# Minibinder mutants against a mycobacterial ESAT-6-like protein

The target was an ESAT-6-like protein from Mycobacteriaceae.

Target sequence: MPQPIKVDPQELAHLAGRIRDSADALRDGHRSTAATADDAQSGLAGRSARSIDGRTQRLRTATAELHRVLTSQADALSSAAAAYARTEENNRVQVESLDPTTL

Starting binder: MSKIDKFIEKLEKRHEKAEEKGEDAGVKAGLIDGIELLKIYKIVSKVMPEKTVKKFVKKLVKKEKEKAKEDGNEELEELFEEMMEILS

A model of the two together, with the target as the first chain:
């Protein structure tokens, strides 16, 4: 049968960092794409410009939505890591404060 | 090289050709969007379940395919169909 998974606060914090890096990479990648699309729009008017704007706006919305979701997940993992680290420190301090002659 | 990496390279080469020939802005924009969608897949699948990411990206590719069809761009339509197959 599978063993219970032990929580390692440093692994949680590391994963949160990877998720934030992915969120930043999405934002930066879209900014690069938008700049290239703006270059393609130069000299256009009317319907063609609106059509290209619509495509860029859809991807802007999608990457912003993904950025929000990933950042929220990373924040939750960071908070969990901090909470587990506090519990471990509190347990250590409590054990160290015990008087062995009373146990 | 992964199928995703090979297809990104294919789209990048096609975009370079479109720029050199001064092709229609819609063709160039569609190729740029296709490249970004595959890069989104690569980035997000590092930290989210592959099945979830494929489903999300396929919906966006489908919208790009529909736009290519509306514009009468058979080549882009075929490229986006191929992308959907790779993401299946």
């Amino acid at each position: 049968m599978p063993q219970p998974i032990k929580v390692d606060p440093q692994e949680l914090a590391h994963l949160a960092g990877r998720i934030r890096d992915s969120a930043d990479a999405l934002r930066d990648g879209h900014r690069s794409t938008a700049a290239t699309a703006d270059d393609a729009q130069s000299g256009l008017a009317g319907r063609s410009a609106r059509s290209i704007d619509g495509r860029t706006q859809r991807l802007r919305t999608a990457t912003a939505e993904l950025h929000r979701v990933l950042t929220s997940q990373a924040d939750a993992l960071s908070s969990a890591a901090a909470a587990y680290a506090r519990t471990e420190e509190n347990n250590r301090v409590q054990v160290e404060s015990l008087d062995p002659t009373t146990l | 090289m992964s199928k995703i990496d090979k297809f990104i390279e294919k789209l990048e080469k096609r975009h370079e050709k479109a720029e050199e020939k001064g092709e229609d802005a819609g063709v160039k924009a569609g190729l740029i969007d296709g490249i970004e969608l595959l890069k989104i897949y690569k980035i997000v699948s590092k930290v989210m379940p592959e099945k979830t990411v494929k489903k999300f990206v396929k919906k966006l590719v489908k919208k790009e395919k529909e736009k290519a069809k509306e514009d009468g761009n058979e080549e882009l339509e075929e490229l986006f169909e191929e992308m959907m197959e790779i993401l299946s």

All structures and binding effects here were inferred by computation, not observed in experiments.

## Binder helix 2

As a variant of the starting design, the first incumbent, Val44Leu/Val47Gln was predicted to be a far weaker binder. In helix 2, Val44 had rested on target Leu26, and Val47 on target Arg18, Ile19 and Ser22. The mutant could not be placed reliably. Crowding at 44 or an amide beside greasy Ile19 might explain this, but neither mutation was tested alone.

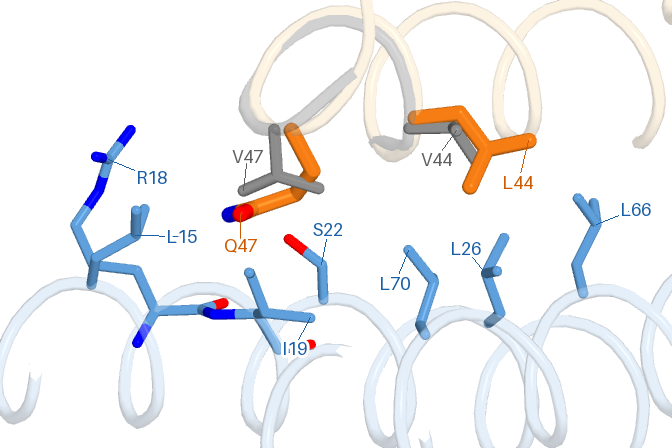
Val44Leu/Val47Gln overlaid on the incumbent's pose near target Ile19, Ser22 and Leu26, with old side chains gray, new ones orange and target residues blue. Only one of the repeated predictions is pictured each time, with dashes for its possible hydrogen bonds; a bond that most other predictions lack is treated as absent in the text.

The predicted binding verdict for Glu36Met was a severe worsening. Binder Glu36 had hydrogen-bonded to target His30 while lying against His30, Thr33 and Leu59. Methionine offered similar reach without the carboxylate, and no dependable complex emerged, suggesting that the polar tip mattered.

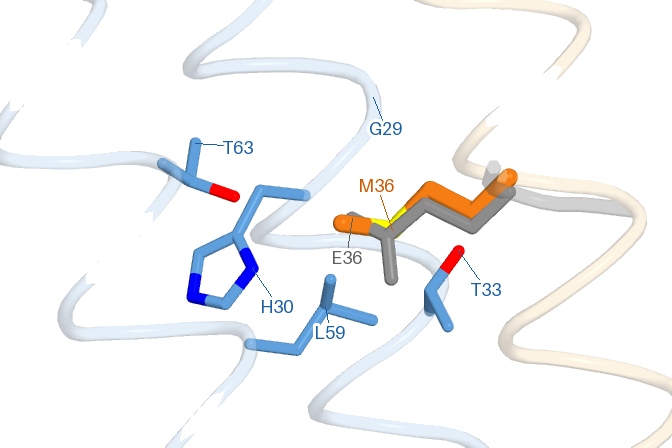
Glu36Met beside target His30, Thr33 and Leu59.

The next mutant, Gly30Gln/Glu36Asn, was computed to be strongly destabilizing for binding. Binder Gly30 had only grazed target Arg55, and the new binding mode was uncertain. Asparagine may have been too short to replace Glu36 at target His30, though the added bulk at binder position 30 could also have interfered.

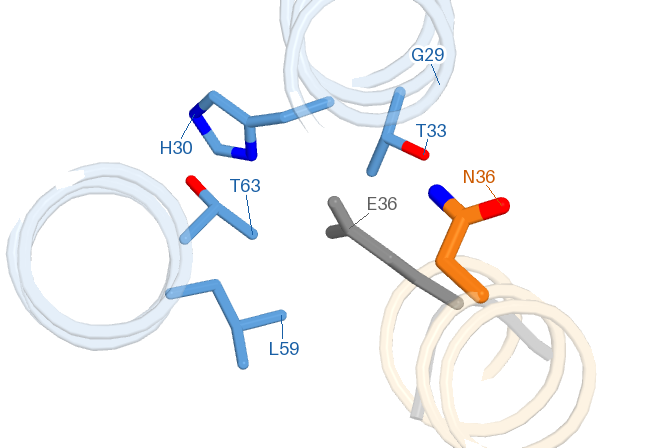
Glu36Asn overlaid on the incumbent's pose near target His30 and Thr33.

## Helix 3 and the surroundings of target Arg55

Phe56Gln/Ala68Gln yielded a binder expected to grip the target far less firmly than the incumbent. In helix 3, Phe56 had covered target Leu66, while Ala68 had brushed target Arg55. No trustworthy pose remained. Losing the hydrophobic ring was a plausible cause, inseparable here from enlarging residue 68.

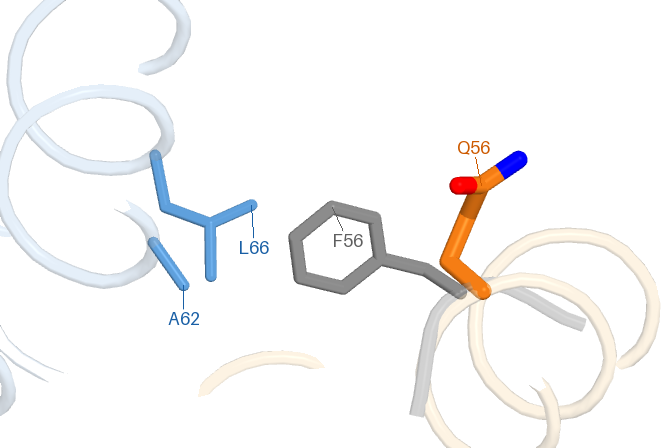
Phe56Gln overlaid on the incumbent's pose near target Ala62 and Leu66.

For Ala29Gly/Asp71Glu, the modelled effect on binding was favorable, and it became the incumbent. Glu71 kept the aspartate's salt bridge to target Arg55 and added a hydrogen bond to target Ser51, probably through its longer reach. Gly29 only skimmed target Ile52, where alanine had packed. Binder Ala25 and Asp33 gained contact with target Ser48 and Arg55, respectively, while binder Ile32 lost target Thr33. Neither mutation could be credited separately.

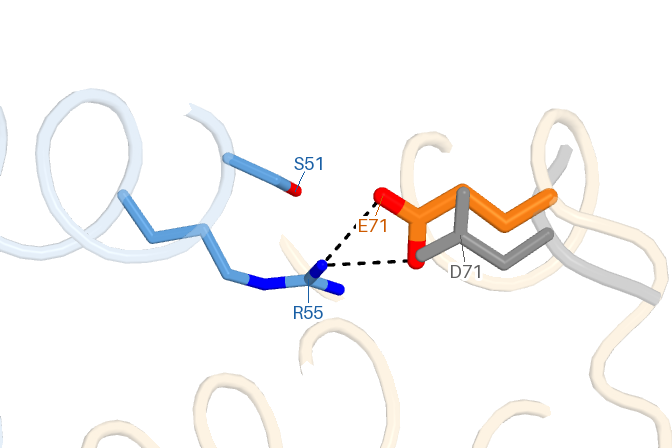
Asp71Glu with target Ser51 and Arg55.

With Asp33Ser, predicted affinity was raised, and this mutation was also carried forward. The helix 2 aspartate had pressed against target Arg55 and Leu59, whereas serine scarcely reached either. Binder Glu64 gained packing against Arg55. A smaller, uncharged residue perhaps avoided burying a carboxylate beside leucine and let the arginine settle.

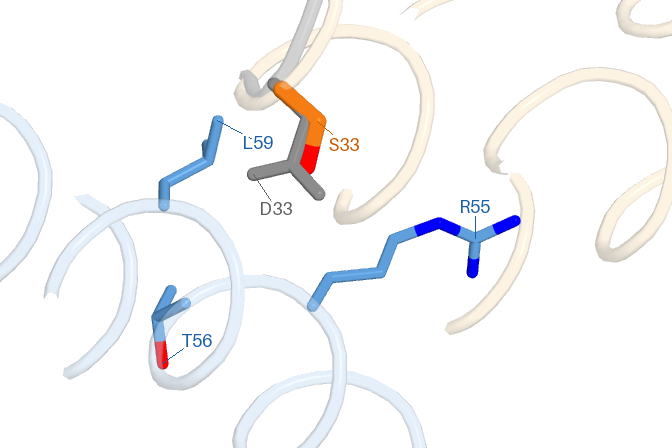
Asp33Ser near target Arg55 and Leu59.

As a variant of the incumbent, Lys67Trp was predicted to be about equally effective and was not kept. The helix 3 lysine had lain along target Arg55, and tryptophan touched target Arg58 as well. Aromatic rings can stack with arginine, but the broader contact brought no evident benefit.

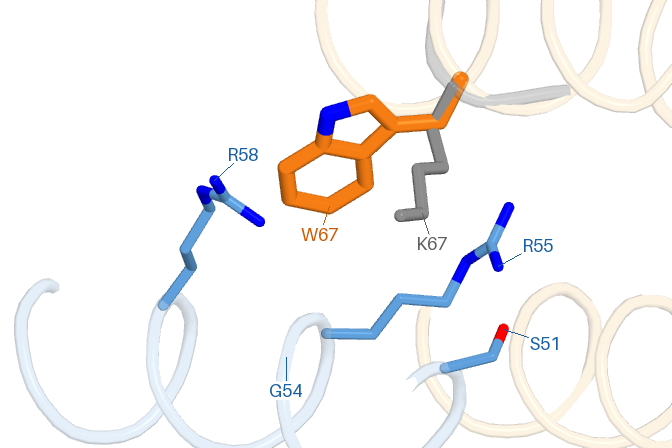
Lys67Trp near target Arg55 and Arg58.

## The flanks of helices 2 and 3

For Ile32Ser, the computed verdict was worsened binding. Binder Ile32 had leaned on target Thr36, while serine found no lasting partner. Binder Glu36 also lost a hydrogen bond to target Thr33, and binder Lys67 approached the like-charged target Arg58. The isoleucine's hydrophobic bulk probably helped keep helix 2 seated.

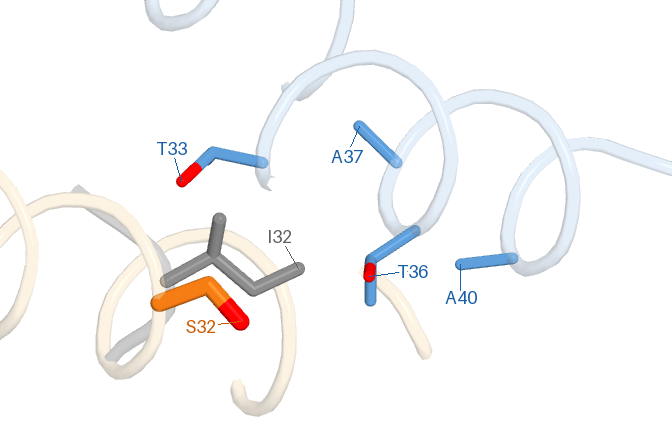
Ile32Ser opposite target Thr33, Thr36 and Ala37.

Lys63Met was modelled as roughly neutral for binding and was set aside. Both side chains lay against target Arg58, suggesting that this helix 3 contact relied on a long, flexible chain more than on charge.

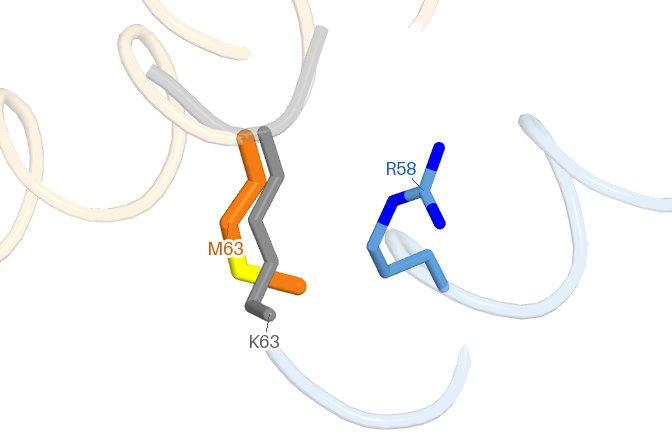
Lys63Met beside target Arg58.

Phe56Tyr/Ala68Lys yielded a binder predicted to hold the target much less firmly, with no convincing pose. It added a hydroxyl to the ring that had met target Leu66 and a positive charge near target Arg55. Either could have been costly. Since both mutants at binder position 56 also replaced Ala68, the two sites' roles stayed unresolved.

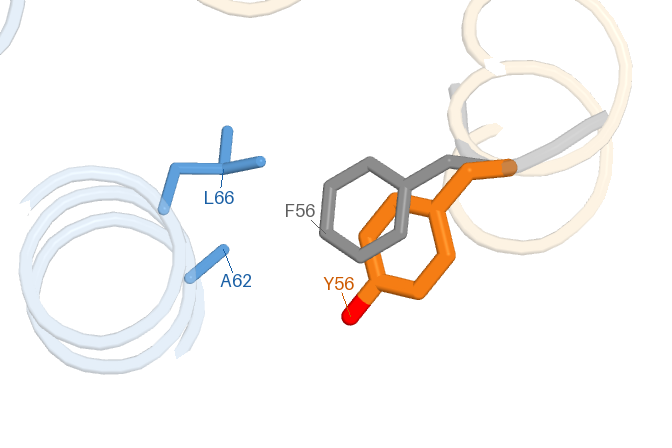
Phe56Tyr overlaid on the incumbent's pose near target Ala62 and Leu66.

The expected effect of Ser33Ile on binding was unfavorable. Isoleucine restored the packing against target Arg55 and Leu59 that serine had largely given up, but binder Ala25 lost contact with target Ile52. Serine had now outperformed both aspartate and isoleucine, suggesting little room at this position.

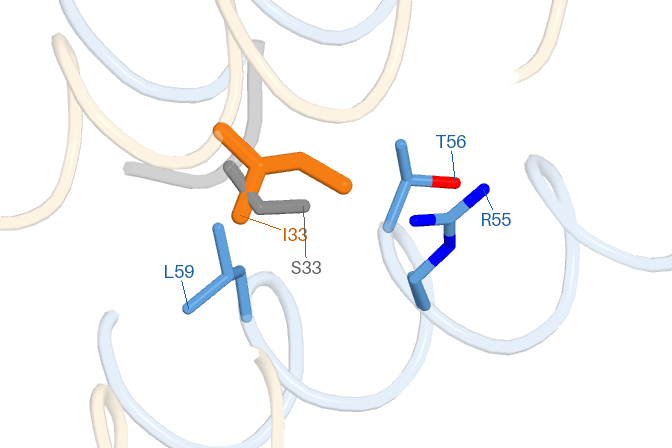
Ser33Ile near target Arg55 and Leu59.

With Ala25Pro, computed affinity was neither appreciably raised nor lowered, so the incumbent stood. Proline kept the alanine's contacts with target Ser48 and Ile52 and added target Leu44. It was probably tolerated because it sat at the start of helix 2, where no backbone NH was needed for helical hydrogen bonding.

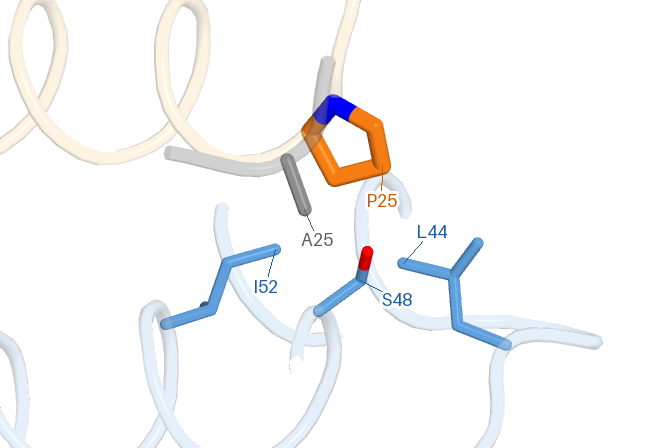
Ala25Pro near target Leu44, Ser48 and Ile52.

## The polar center and the ends of the interface

As a variant of the incumbent, Glu36Lys/Asn73Asp was predicted to be a much weaker binder, and its placement was unreliable. Binder Glu36 had hydrogen-bonded to target Thr33 and to both the side chain and backbone of target His30. Asn73, in a binder loop, had made no persistent contact. Charge reversal at 36 was therefore the likelier cause, consistent with the earlier replacements there.

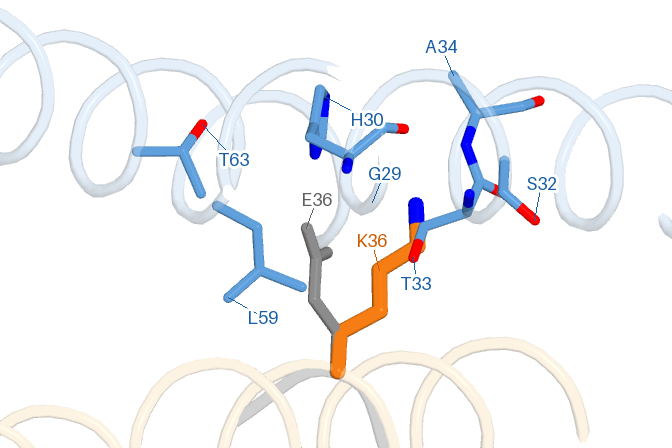
Glu36Lys overlaid on the incumbent's pose near target His30 and Thr33.

The modelled verdict for Met48Lys/Glu71Gln was greatly worsened binding, without a credible complex. Met48, in the loop after helix 2, had rested on target Leu70, and Glu71 had engaged target Ser51 and Arg55. The mutant put a charge at a hydrophobic contact and removed the charge needed for a salt bridge, and either might have been responsible.

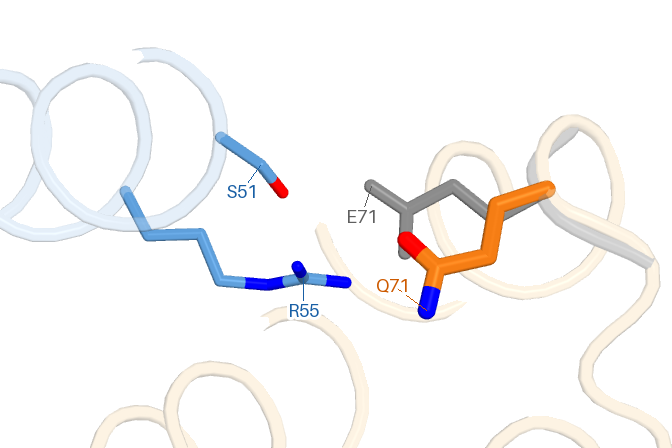
Glu71Gln overlaid on the incumbent's pose near target Ser51 and Arg55.

Val47Tyr was computed to be about neutral for binding and was not adopted. Tyrosine kept the valine's contacts with target Ile19 and Ser22, exchanged target Arg18 for Leu70, and hydrogen-bonded to Ser22. Neighboring contacts shifted too: binder Val44 gained target Leu66, while binder Ile43 lost target Ala25. The end of helix 2 evidently had room for a ring, with gains perhaps offset by losses.

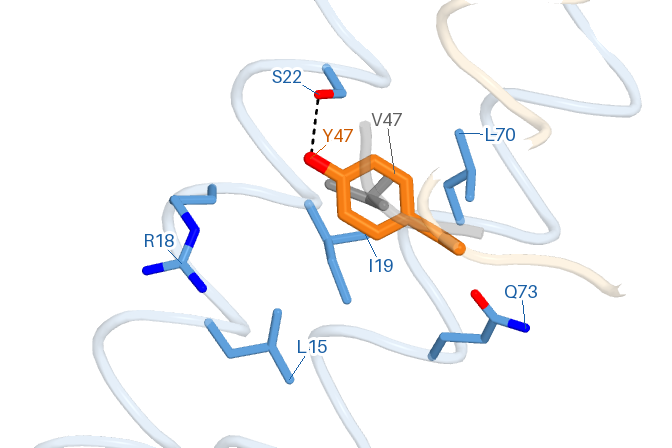
Val47Tyr near target Ile19, Ser22 and Leu70.

Gly26Ala/Lys67Glu yielded a binder predicted to grip the target more firmly, and it became the incumbent. Glu67 formed a salt bridge with target Arg58 in place of the lysine's packing on target Arg55. Where glycine had only brushed target Ser51 and Arg55, Ala26 sat against target Ser48. Binder Asp24 gained a hydrogen bond to Ser48, and binder Lys28 reached target Ala40. Better charge pairing and alanine's helix preference could both have contributed.

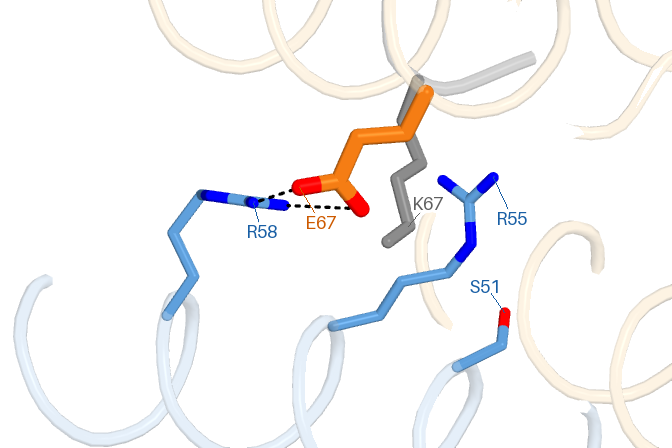
Lys67Glu near target Arg55 and Arg58.

## The assembled interface

The best design overall carried Gly26Ala/Ala29Gly/Asp33Ser/Lys67Glu/Asp71Glu. It was predicted to bind far better than the starting design, with a confidently modelled interface.

Final binder: MSKIDKFIEKLEKRHEKAEEKGEDAAVKGGLISGIELLKIYKIVSKVMPEKTVKKFVKKLVKKEKEEAKEEGNEELEELFEEMMEILS

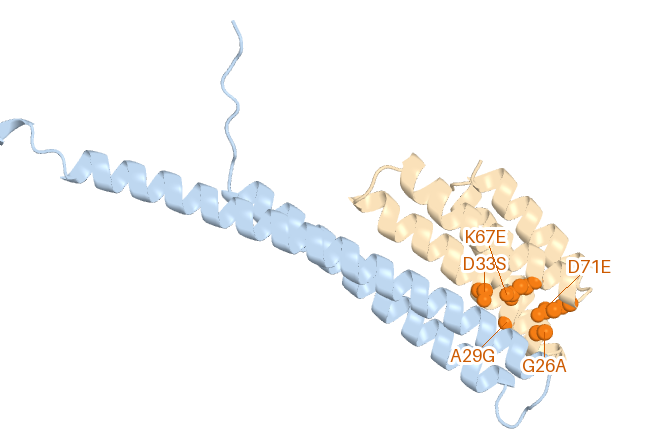
The final complex, with the target pale blue, the binder pale orange and side chains that differ from the start as orange spheres.

The predictions favored a hydrophobic strip along the target's helices. Binder Leu37, Ile40, Ile43, Val44 and Val47 covered target Leu59, Leu26 and Ile19, while binder Met48 and Phe56 met target Leu70 and Leu66. Binder position 32 preferred isoleucine to serine against target Thr36. Polar replacements at 47, 48 and 56 were disfavored in double mutants, so their individual costs remained uncertain, and tyrosine was tolerated at 47.

The favored polar contacts were glutamate at binder position 36 for target His30 and Thr33, and glutamates at 64, 67 and 71 for target Arg55 and Arg58. Binder position 33 did best with a small, uncharged serine. The predictions argued against replacing Glu36, crowding position 33 or, more tentatively, adding positive charge near the target's arginines. Extra contact alone, at binder positions 25, 47 or 67, brought no predicted gain.